Scientist: The target is glycine cleavage system protein H from Spiroplasma: MKKNANCLIIEKRDNIYIISPTPKLQDDMGMACYVKYNTENNIVNKNDLVLTVEASKAILHARTPLAGKVVEYNQKAIENPTLFNSKKSKDNWILKLTDVVEKDFLELEDN

The starting antibody Fv, numbered sequentially along each chain, is: VH: QITLKESGPTLVKPTQTLTLTCTVSGFSLTEYGIHWIRQPPGKALEWLGVIIPNDDTAYNAAFMSRLTITKDNSKNQVVLTMNNMDPVDTATYYCARVDKFKLVFDYWGQGTLVTVSS VL: DIQMTQSPSSLSASVGDRVTITCKASQDIIFFLAWYQQKPGKAPKLLIYDATNRYTGVPDRFSGSGYGTDFTFTISSLQPEDIATYFCQQNYSRPNTFGQGTKLEIK

The predicted pose of the binder on its target:
Amino acid sequence: MKKNANCLIIEKRDNIYIISPTPKLQDDMGMACYVKYNTENNIVNKNDLVLTVEASKAILHARTPLAGKVVEYNQKAIENPTLFNSKKSKDNWILKLTDVVEKDFLELEDN
Amino acid sequence: QITLKESGPTLVKPTQTLTLTCTVSGFSLTEYGIHWIRQPPGKALEWLGVIIPNDDTAYNAAFMSRLTITKDNSKNQVVLTMNNMDPVDTATYYCARVDKFKLVFDYWGQGTLVTVSS
Amino acid sequence: DIQMTQSPSSLSASVGDRVTITCKASQDIIFFLAWYQQKPGKAPKLLIYDATNRYTGVPDRFSGSGYGTDFTFTISSLQPEDIATYFCQQNYSRPNTFGQGTKLEIK
Repeated sequence: MKKNANCLIIEKRDNIYIISPTPKLQDDMGMACYVKYNTENNIVNKNDLVLTVEASKAILHARTPLAGKVVEYNQKAIENPTLFNSKKSKDNWILKLTDVVEKDFLELEDN
Repeated sequence: QITLKESGPTLVKPTQTLTLTCTVSGFSLTEYGIHWIRQPPGKALEWLGVIIPNDDTAYNAAFMSRLTITKDNSKNQVVLTMNNMDPVDTATYYCARVDKFKLVFDYWGQGTLVTVSS
Repeated sequence: DIQMTQSPSSLSASVGDRVTITCKASQDIIFFLAWYQQKPGKAPKLLIYDATNRYTGVPDRFSGSGYGTDFTFTISSLQPEDIATYFCQQNYSRPNTFGQGTKLEIK
């Protein structure tokens, strides 16, 4: 099940919520050059800044639409930022959350 | 040692094209983008544009019709071209690089003053 | 474009004084603000990044604070070598924009 919020795609798989860029966000930013994760602890609140990407067209700031516990971030994208330009969800994902309130997810806009 | 140095003419007549070269040392243009920034006398710095490692460019909308940034990775050179110069374009022109983890300008050239007058 | 409004435009102080300079962004920039020192005829030198972090080799007397739109730069005890112009810069969005600067002089 996929939702849209904050120019991001949120996909629920079991109890894991996967956050990825929308195609529009990818087009607007251009080619990713540097990335910085802003997740200093494992807990995020709604609208916390989680990722900054310096890209050719813009500086992208991604904010989580959901509170939760960070279980994984895309470490390969730190070494290869152009993964965020891929159209493949296995490449371009940003963050994986658990402990998300399901009601908050269900209230997001349908993809 | 990381260095950047701007070179080119210091005097340009109105309507002429300015060409400035930024020569870098101590890092690779395949790894770092180069930004151009200018400072009119007694005024705030103005960001002009950037060329990133893959040769993509972005320009400040206020200048984009007159700017071209190119580079030669093997010569460690980045070139700014600015058409149709006007006396209001009189400024010190800098090239700078971004620290890719902090996303701030960590190294700047010394700058070159370009005067546009008859 | 994000406008950066810096104050004061000039400041005169004595050695040992505490100096405070402010910078206001026209919109929320979170913590994406840097402070630079520029001595006459020289390139800018990075002092503070992400609003509060001293860059490598920067003396402890230099500090920054703020979040969102309102930011402060402080020199805790002014030294003779601190004569310069100081300016802020936002790196939240392009074009990157700069404060007009504060010219600091020693009495």

Colleague: All structures and outcomes here are computed, not measured in experiments.

Scientist: What does the first step, VH Y32W/G33W with VL N91F, do?

Colleague: It is predicted to bind worse than the start. In CDR-H1, VH Gly33 makes a backbone hydrogen bond to target Tyr34. Tryptophan gives that up to rest against target Cys33, Glu54 and Ala55, and VH Glu31 loses its own bond to that tyrosine. The other edited positions hardly meet the target. Added bulk may displace the loop.

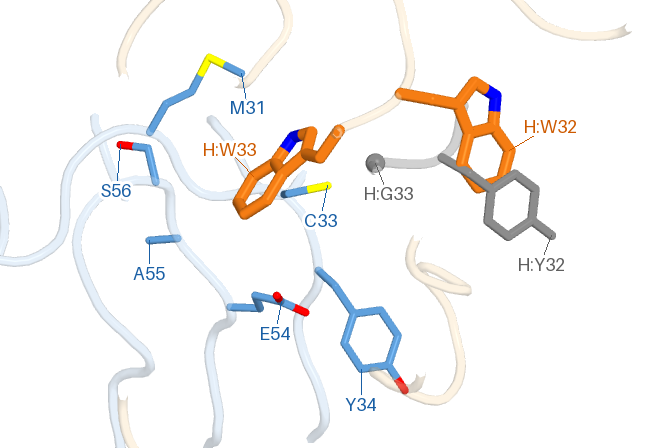
VH Y32W/G33W near target Cys33, Tyr34, Glu54 and Ala55, with old side chains gray, new ones orange and target residues blue. Here and below, any dashes link polar atoms that lie close in one sampled model; the description keeps to bonds found in a majority of the models.

Scientist: What about VH P53M with VL D28Y/Y92L?

Colleague: That is far inferior to the start by the score. VL Tyr92 in CDR-L3 originally lies against target His61 and makes a backbone hydrogen bond to it, while the other two positions only graze the target. The variant has no reliable modelled pose, so contacts cannot explain the drop.

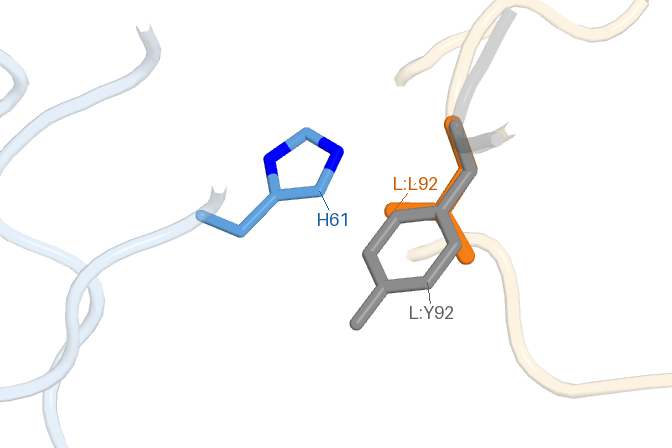
VL Y92L beside target His61.

Scientist: And VH G33Y/D56E with VL I30Y?

Colleague: It is predicted to bind worse than the start. The original residues meet target Tyr34, Ser56 and Arg63, respectively. Every replacement is larger, so crowding is plausible, but the complex is too uncertain to show it.

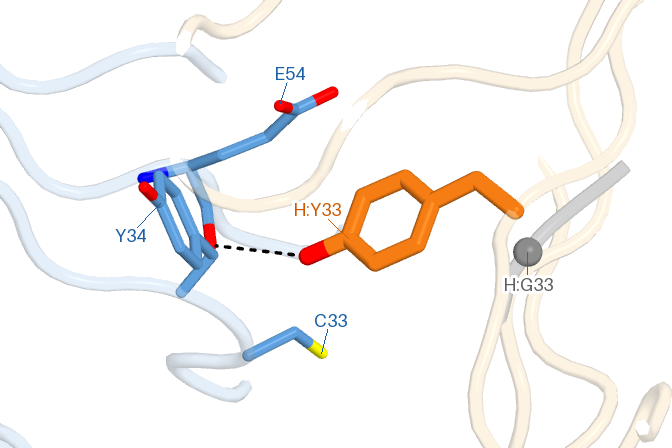
VH G33Y with target Cys33, Tyr34 and Glu54.

Scientist: How does VL R94Y fare alone?

Colleague: By the score, it is far inferior to the start. VL Arg94 in CDR-L3 forms a salt bridge with target Glu54, hydrogen-bonds to the target backbone at Ala55 and Ser56, and leans on target Ile59. Tyrosine yields no dependable pose, probably because it lacks arginine's positive charge and multiple hydrogen-bond donors.

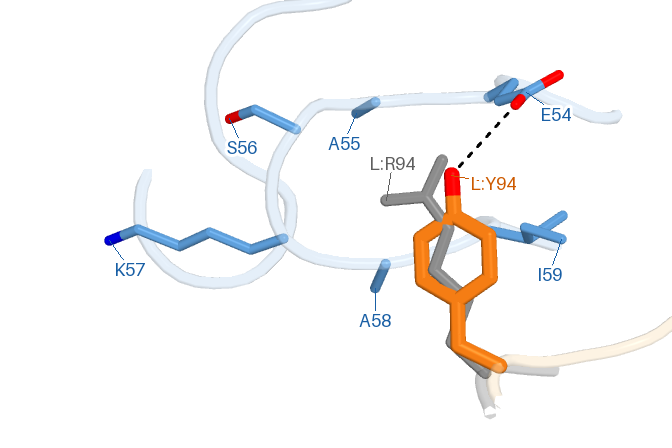
VL R94Y beside the target stretch from Glu54 to Ile59.

Scientist: What happens with VH G33I?

Colleague: It is predicted to bind far better and becomes the running best. Isoleucine keeps glycine's backbone bond to target Tyr34 and adds packing against target Cys33, Tyr34 and Glu54. A medium-sized hydrophobic side chain seems to fill empty space over these strands. Elsewhere, VH Leu103 reaches target Lys36, and VL Asp28 gains a salt bridge with target Arg63.

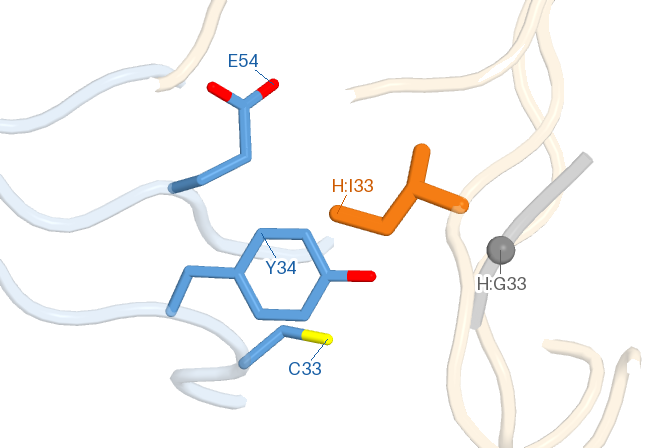
VH G33I with target Cys33, Tyr34 and Glu54.

Scientist: On that background, what about VH I33F/I52L with VL F32K?

Colleague: The combination is predicted to bind far worse. VH Phe33 touches the same residues as isoleucine but loses the backbone bond. In CDR-H2, VH Leu52 keeps target Ser56 while letting go of Met31 and Cys33. In CDR-L1, VL Lys32 hydrogen-bonds to target Thr52 but drops the ring's hydrophobic contact with target Leu49. Any of these losses could matter.

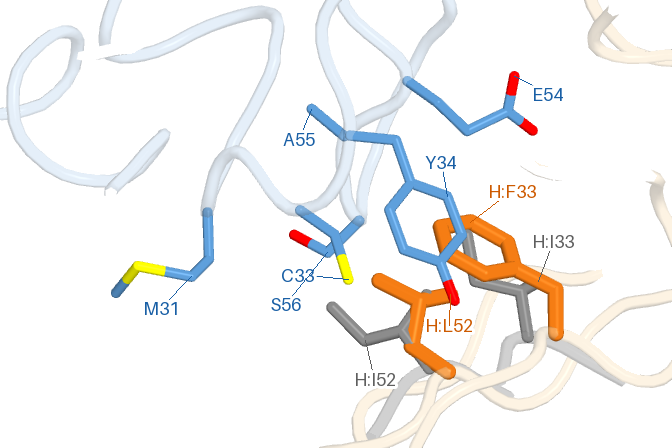
VH I33F/I52L with target Met31, Cys33, Tyr34 and Ser56.

Scientist: What comes of VH E31S/F101H?

Colleague: It is about level with the running best by the score. VH Ser31 loses the backbone bond to target Tyr34, while VH Val98 gains one, perhaps compensating. VH position 101 in CDR-H3 only brushes target Lys36 with either ring. Neither edit is kept.

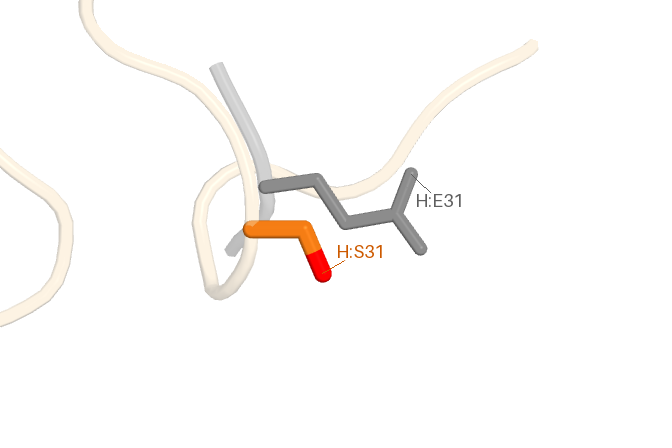
VH E31S, with no target residue near enough to draw.

Scientist: And VH E31Y/Y32F with VL Y92T?

Colleague: This step is predicted to bind worse. The backbone bonds to target Tyr34 and His61 survive, and VH position 32 stays marginal. VL Thr92, however, no longer packs against that histidine. The missing aromatic ring is a plausible cause, though it is not isolated.

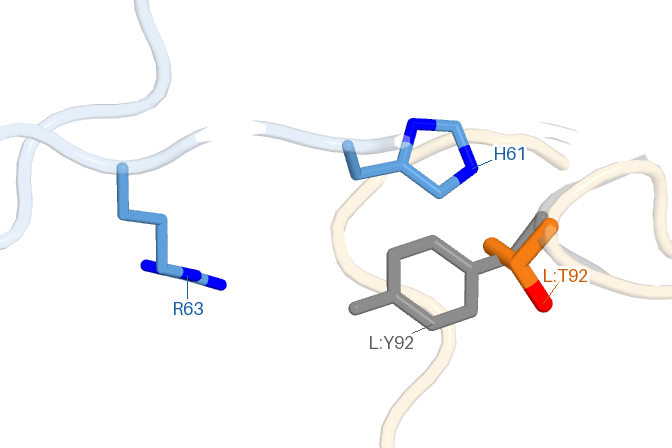
VL Y92T near target His61 and Arg63.

Scientist: How about VH D99V with VL Y92T/R94L?

Colleague: It is far inferior by the score, and no trustworthy pose emerges. VH Asp99 has little contact to lose, but the VL edits remove both the ring against target His61 and the charge paired with target Glu54. Losing VL Arg94 may be enough, given the earlier single edit there.

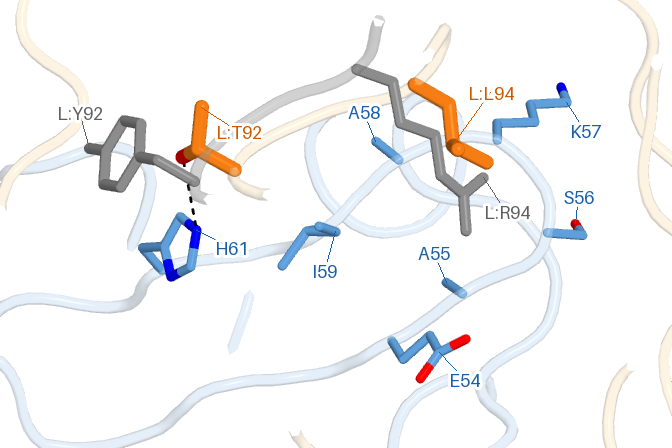
VL Y92T/R94L with target Glu54, Ile59 and His61.

Scientist: Does VL I30D change anything?

Colleague: Predicted binding is essentially unchanged, and isoleucine stays. This CDR-L1 position trades packing against target Leu49 and Arg63 for a salt bridge with that arginine. VL Asp28 loses its own bridge there, so one charge pair seems merely to replace another.

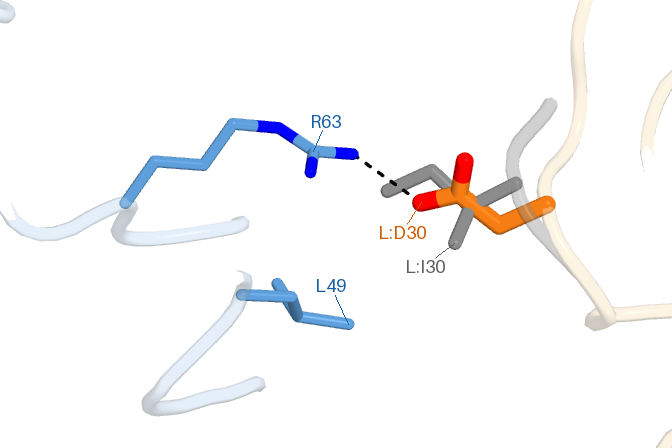
VL I30D beside target Leu49 and Arg63.

Scientist: What does VH E31L/I33R/H35R do?

Colleague: It is predicted to bind far worse. Both arginines form salt bridges with target Glu54, but VH positions 31 and 33 lose their backbone bonds to target Tyr34, and VH Val98 and Lys100 stop packing against it. The glutamate already has VL Arg94 as a partner, so more positive charges may crowd the site.

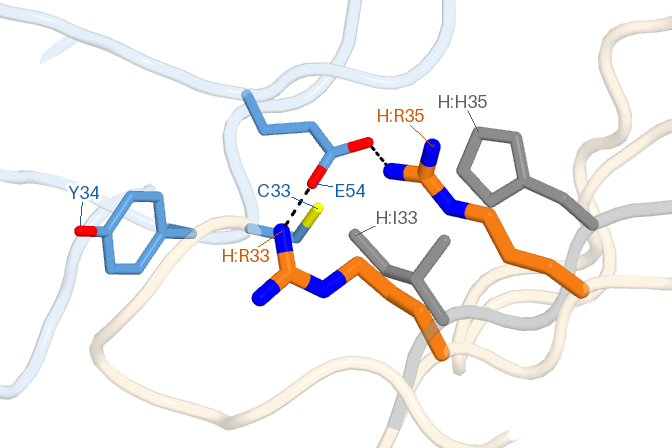
VH I33R/H35R with target Cys33, Tyr34 and Glu54.

Scientist: And VH L103F, in CDR-H3?

Colleague: By the score it roughly ties the running best, so leucine remains. Phenylalanine keeps the contacts with target Tyr34, Lys36 and Thr52 and adds Val35 and Glu54, while the VL Asp28 salt bridge disappears. Leucine apparently covers this patch well enough.

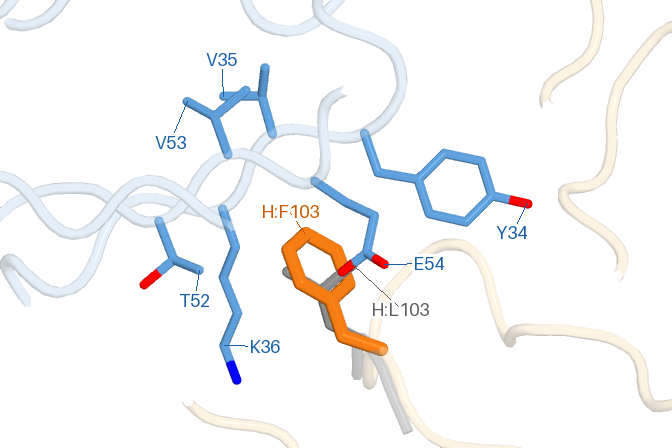
VH L103F among target Tyr34, Val35, Lys36, Thr52 and Glu54.

Scientist: How does VH I52F/F101H compare?

Colleague: It is superior by the score, and both edits join VH G33I in the running best. VH Phe52 keeps target Cys33 and Ser56 and exchanges Met31 for Ala55; its flat ring may fit that target loop more closely. VH His101 only skims target Lys36, and VL Asp28 loses its bridge. Since VH F101H also appears in a neutral step, VH I52F is the likelier contributor, though it is not tested alone.

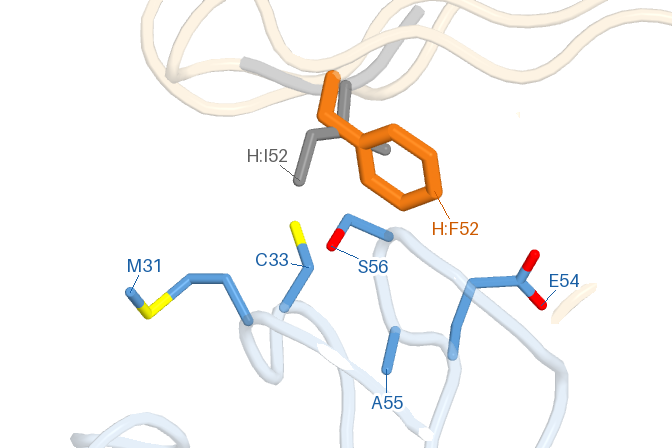
VH I52F with target Met31, Cys33, Ala55 and Ser56.

Scientist: From there, what about VH A58L/K100Y with VL I30Y?

Colleague: That variant is predicted to bind far worse. VH Leu58 stays peripheral, and VH Tyr100 lies against target Tyr34 as lysine does. VL Tyr30 adds contact with target Leu49 and a hydrogen bond to target Arg63. Meanwhile, VL Arg94 loses its hold on target Ser56 and Ala58, but the contacts do not readily explain so large a drop.

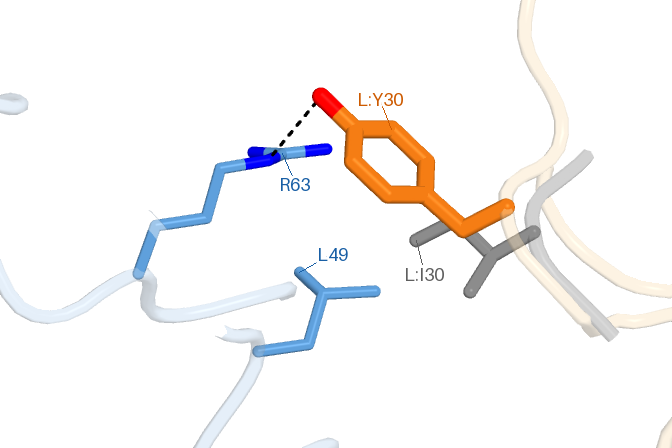
VL I30Y beside target Leu49 and Arg63.

Scientist: And VH L103H with VL I30Q/S93W?

Colleague: By the score, it is far inferior. VH His103 keeps target Tyr34 and gains Val35 but leaves Lys36 and Thr52, suggesting that a polar ring suits this patch less than leucine or phenylalanine. VL Gln30 swaps packing for a hydrogen bond to target Arg63, VL Trp93 reaches target His61, and VL Arg94 loses its bond to target Ser56. These effects cannot be separated.

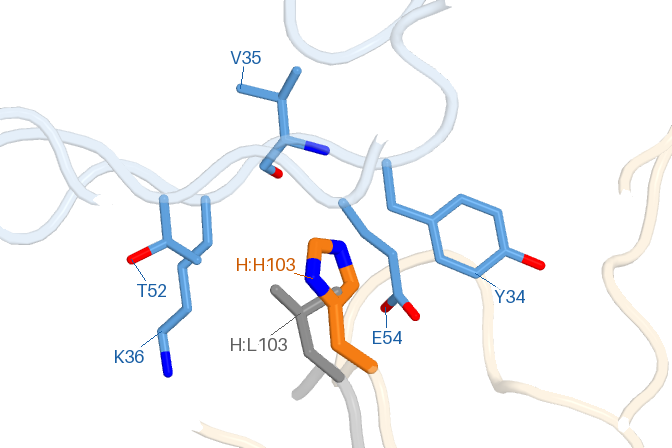
VH L103H with target Tyr34, Val35, Lys36 and Thr52.

Scientist: What is the effect of VH E31M/P53W/K100H?

Colleague: It is predicted to bind worse. VH Trp53 extends proline's contact with target Cys33 to Met31 and Tyr34, but VH Ile33 loses that cysteine, as though the large ring displaces it. VH Met31 lacks the backbone bond to target Tyr34, while VH His100 preserves lysine's packing there.

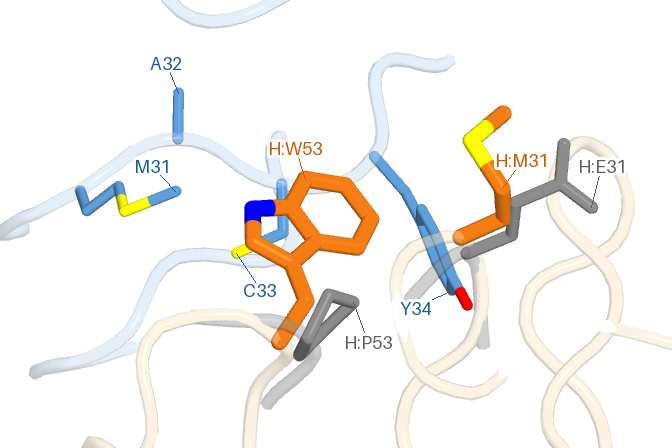
VH E31M/P53W beside the target stretch from Met31 to Tyr34.

Scientist: What about VL Y92F?

Colleague: It is predicted to bind about equally well and is not carried forward. Both the backbone bond and the packing with target His61 remain, so the tyrosine hydroxyl looks dispensable.

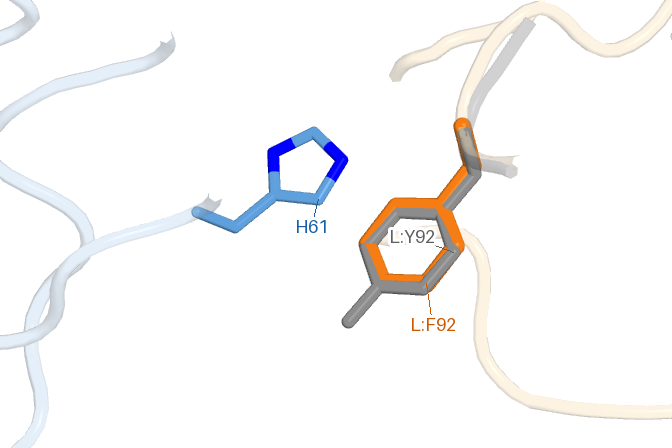
VL Y92F beside target His61.

Scientist: How does VH A58N/V98L/K102T fare?

Colleague: It is predicted to bind better and becomes the running best. In CDR-H3, VH Leu98 retains valine's packing against target Tyr34, adds a backbone bond to it and reaches target Glu54. VH Asn58 and Thr102 remain at the fringe, but VH His101 gains a backbone bond to target Lys36. The loop may settle closer to this strand, outweighing the bonds lost from VH Glu31 to target Tyr34 and from VL Arg94 to target Ser56. No single edit can take the credit.

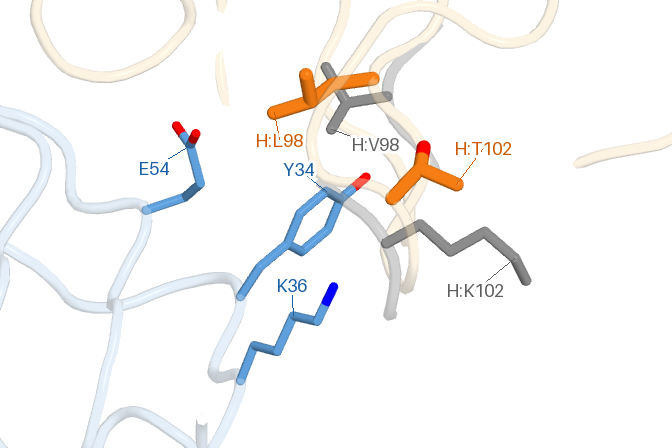
VH V98L/K102T with target Tyr34, Lys36 and Glu54.

Scientist: Which design is best overall?

Colleague: The one carrying VH G33I/I52F/A58N/V98L/F101H/K102T, with VL unchanged, which is predicted to bind far better than the start. Its sequence is: VH: QITLKESGPTLVKPTQTLTLTCTVSGFSLTEYIIHWIRQPPGKALEWLGVIFPNDDTNYNAAFMSRLTITKDNSKNQVVLTMNNMDPVDTATYYCARLDKHTLVFDYWGQGTLVTVSS VL: DIQMTQSPSSLSASVGDRVTITCKASQDIIFFLAWYQQKPGKAPKLLIYDATNRYTGVPDRFSGSGYGTDFTFTISSLQPEDIATYFCQQNYSRPNTFGQGTKLEIK

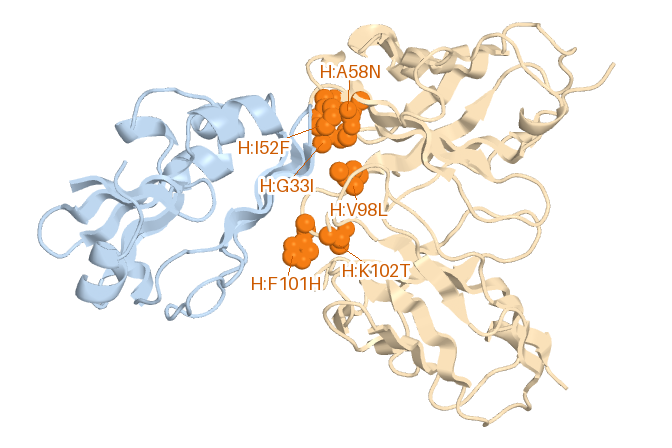
The whole final complex, with the target pale blue, the binder pale orange and side chains that differ from the start as orange spheres.

Scientist: So what does this target want from a binder?

Colleague: The predictions favor hydrophobic packing and backbone hydrogen bonds along the target strand from Cys33 to Lys36. VH Ile33 has the clearest support. VH Phe52 and Leu98 belong to improved combinations, and VH position 103 accepts leucine or phenylalanine. They also favor keeping VL Arg94 paired with target Glu54, an aromatic ring at VL position 92 against target His61 and, less certainly, VL Phe32 over target Leu49.

They argue most directly against replacing VL Arg94. On evidence from combined edits only, they also disfavor aromatics or arginine at VH position 33, histidine at VH position 103, and extra positive charge around target Glu54.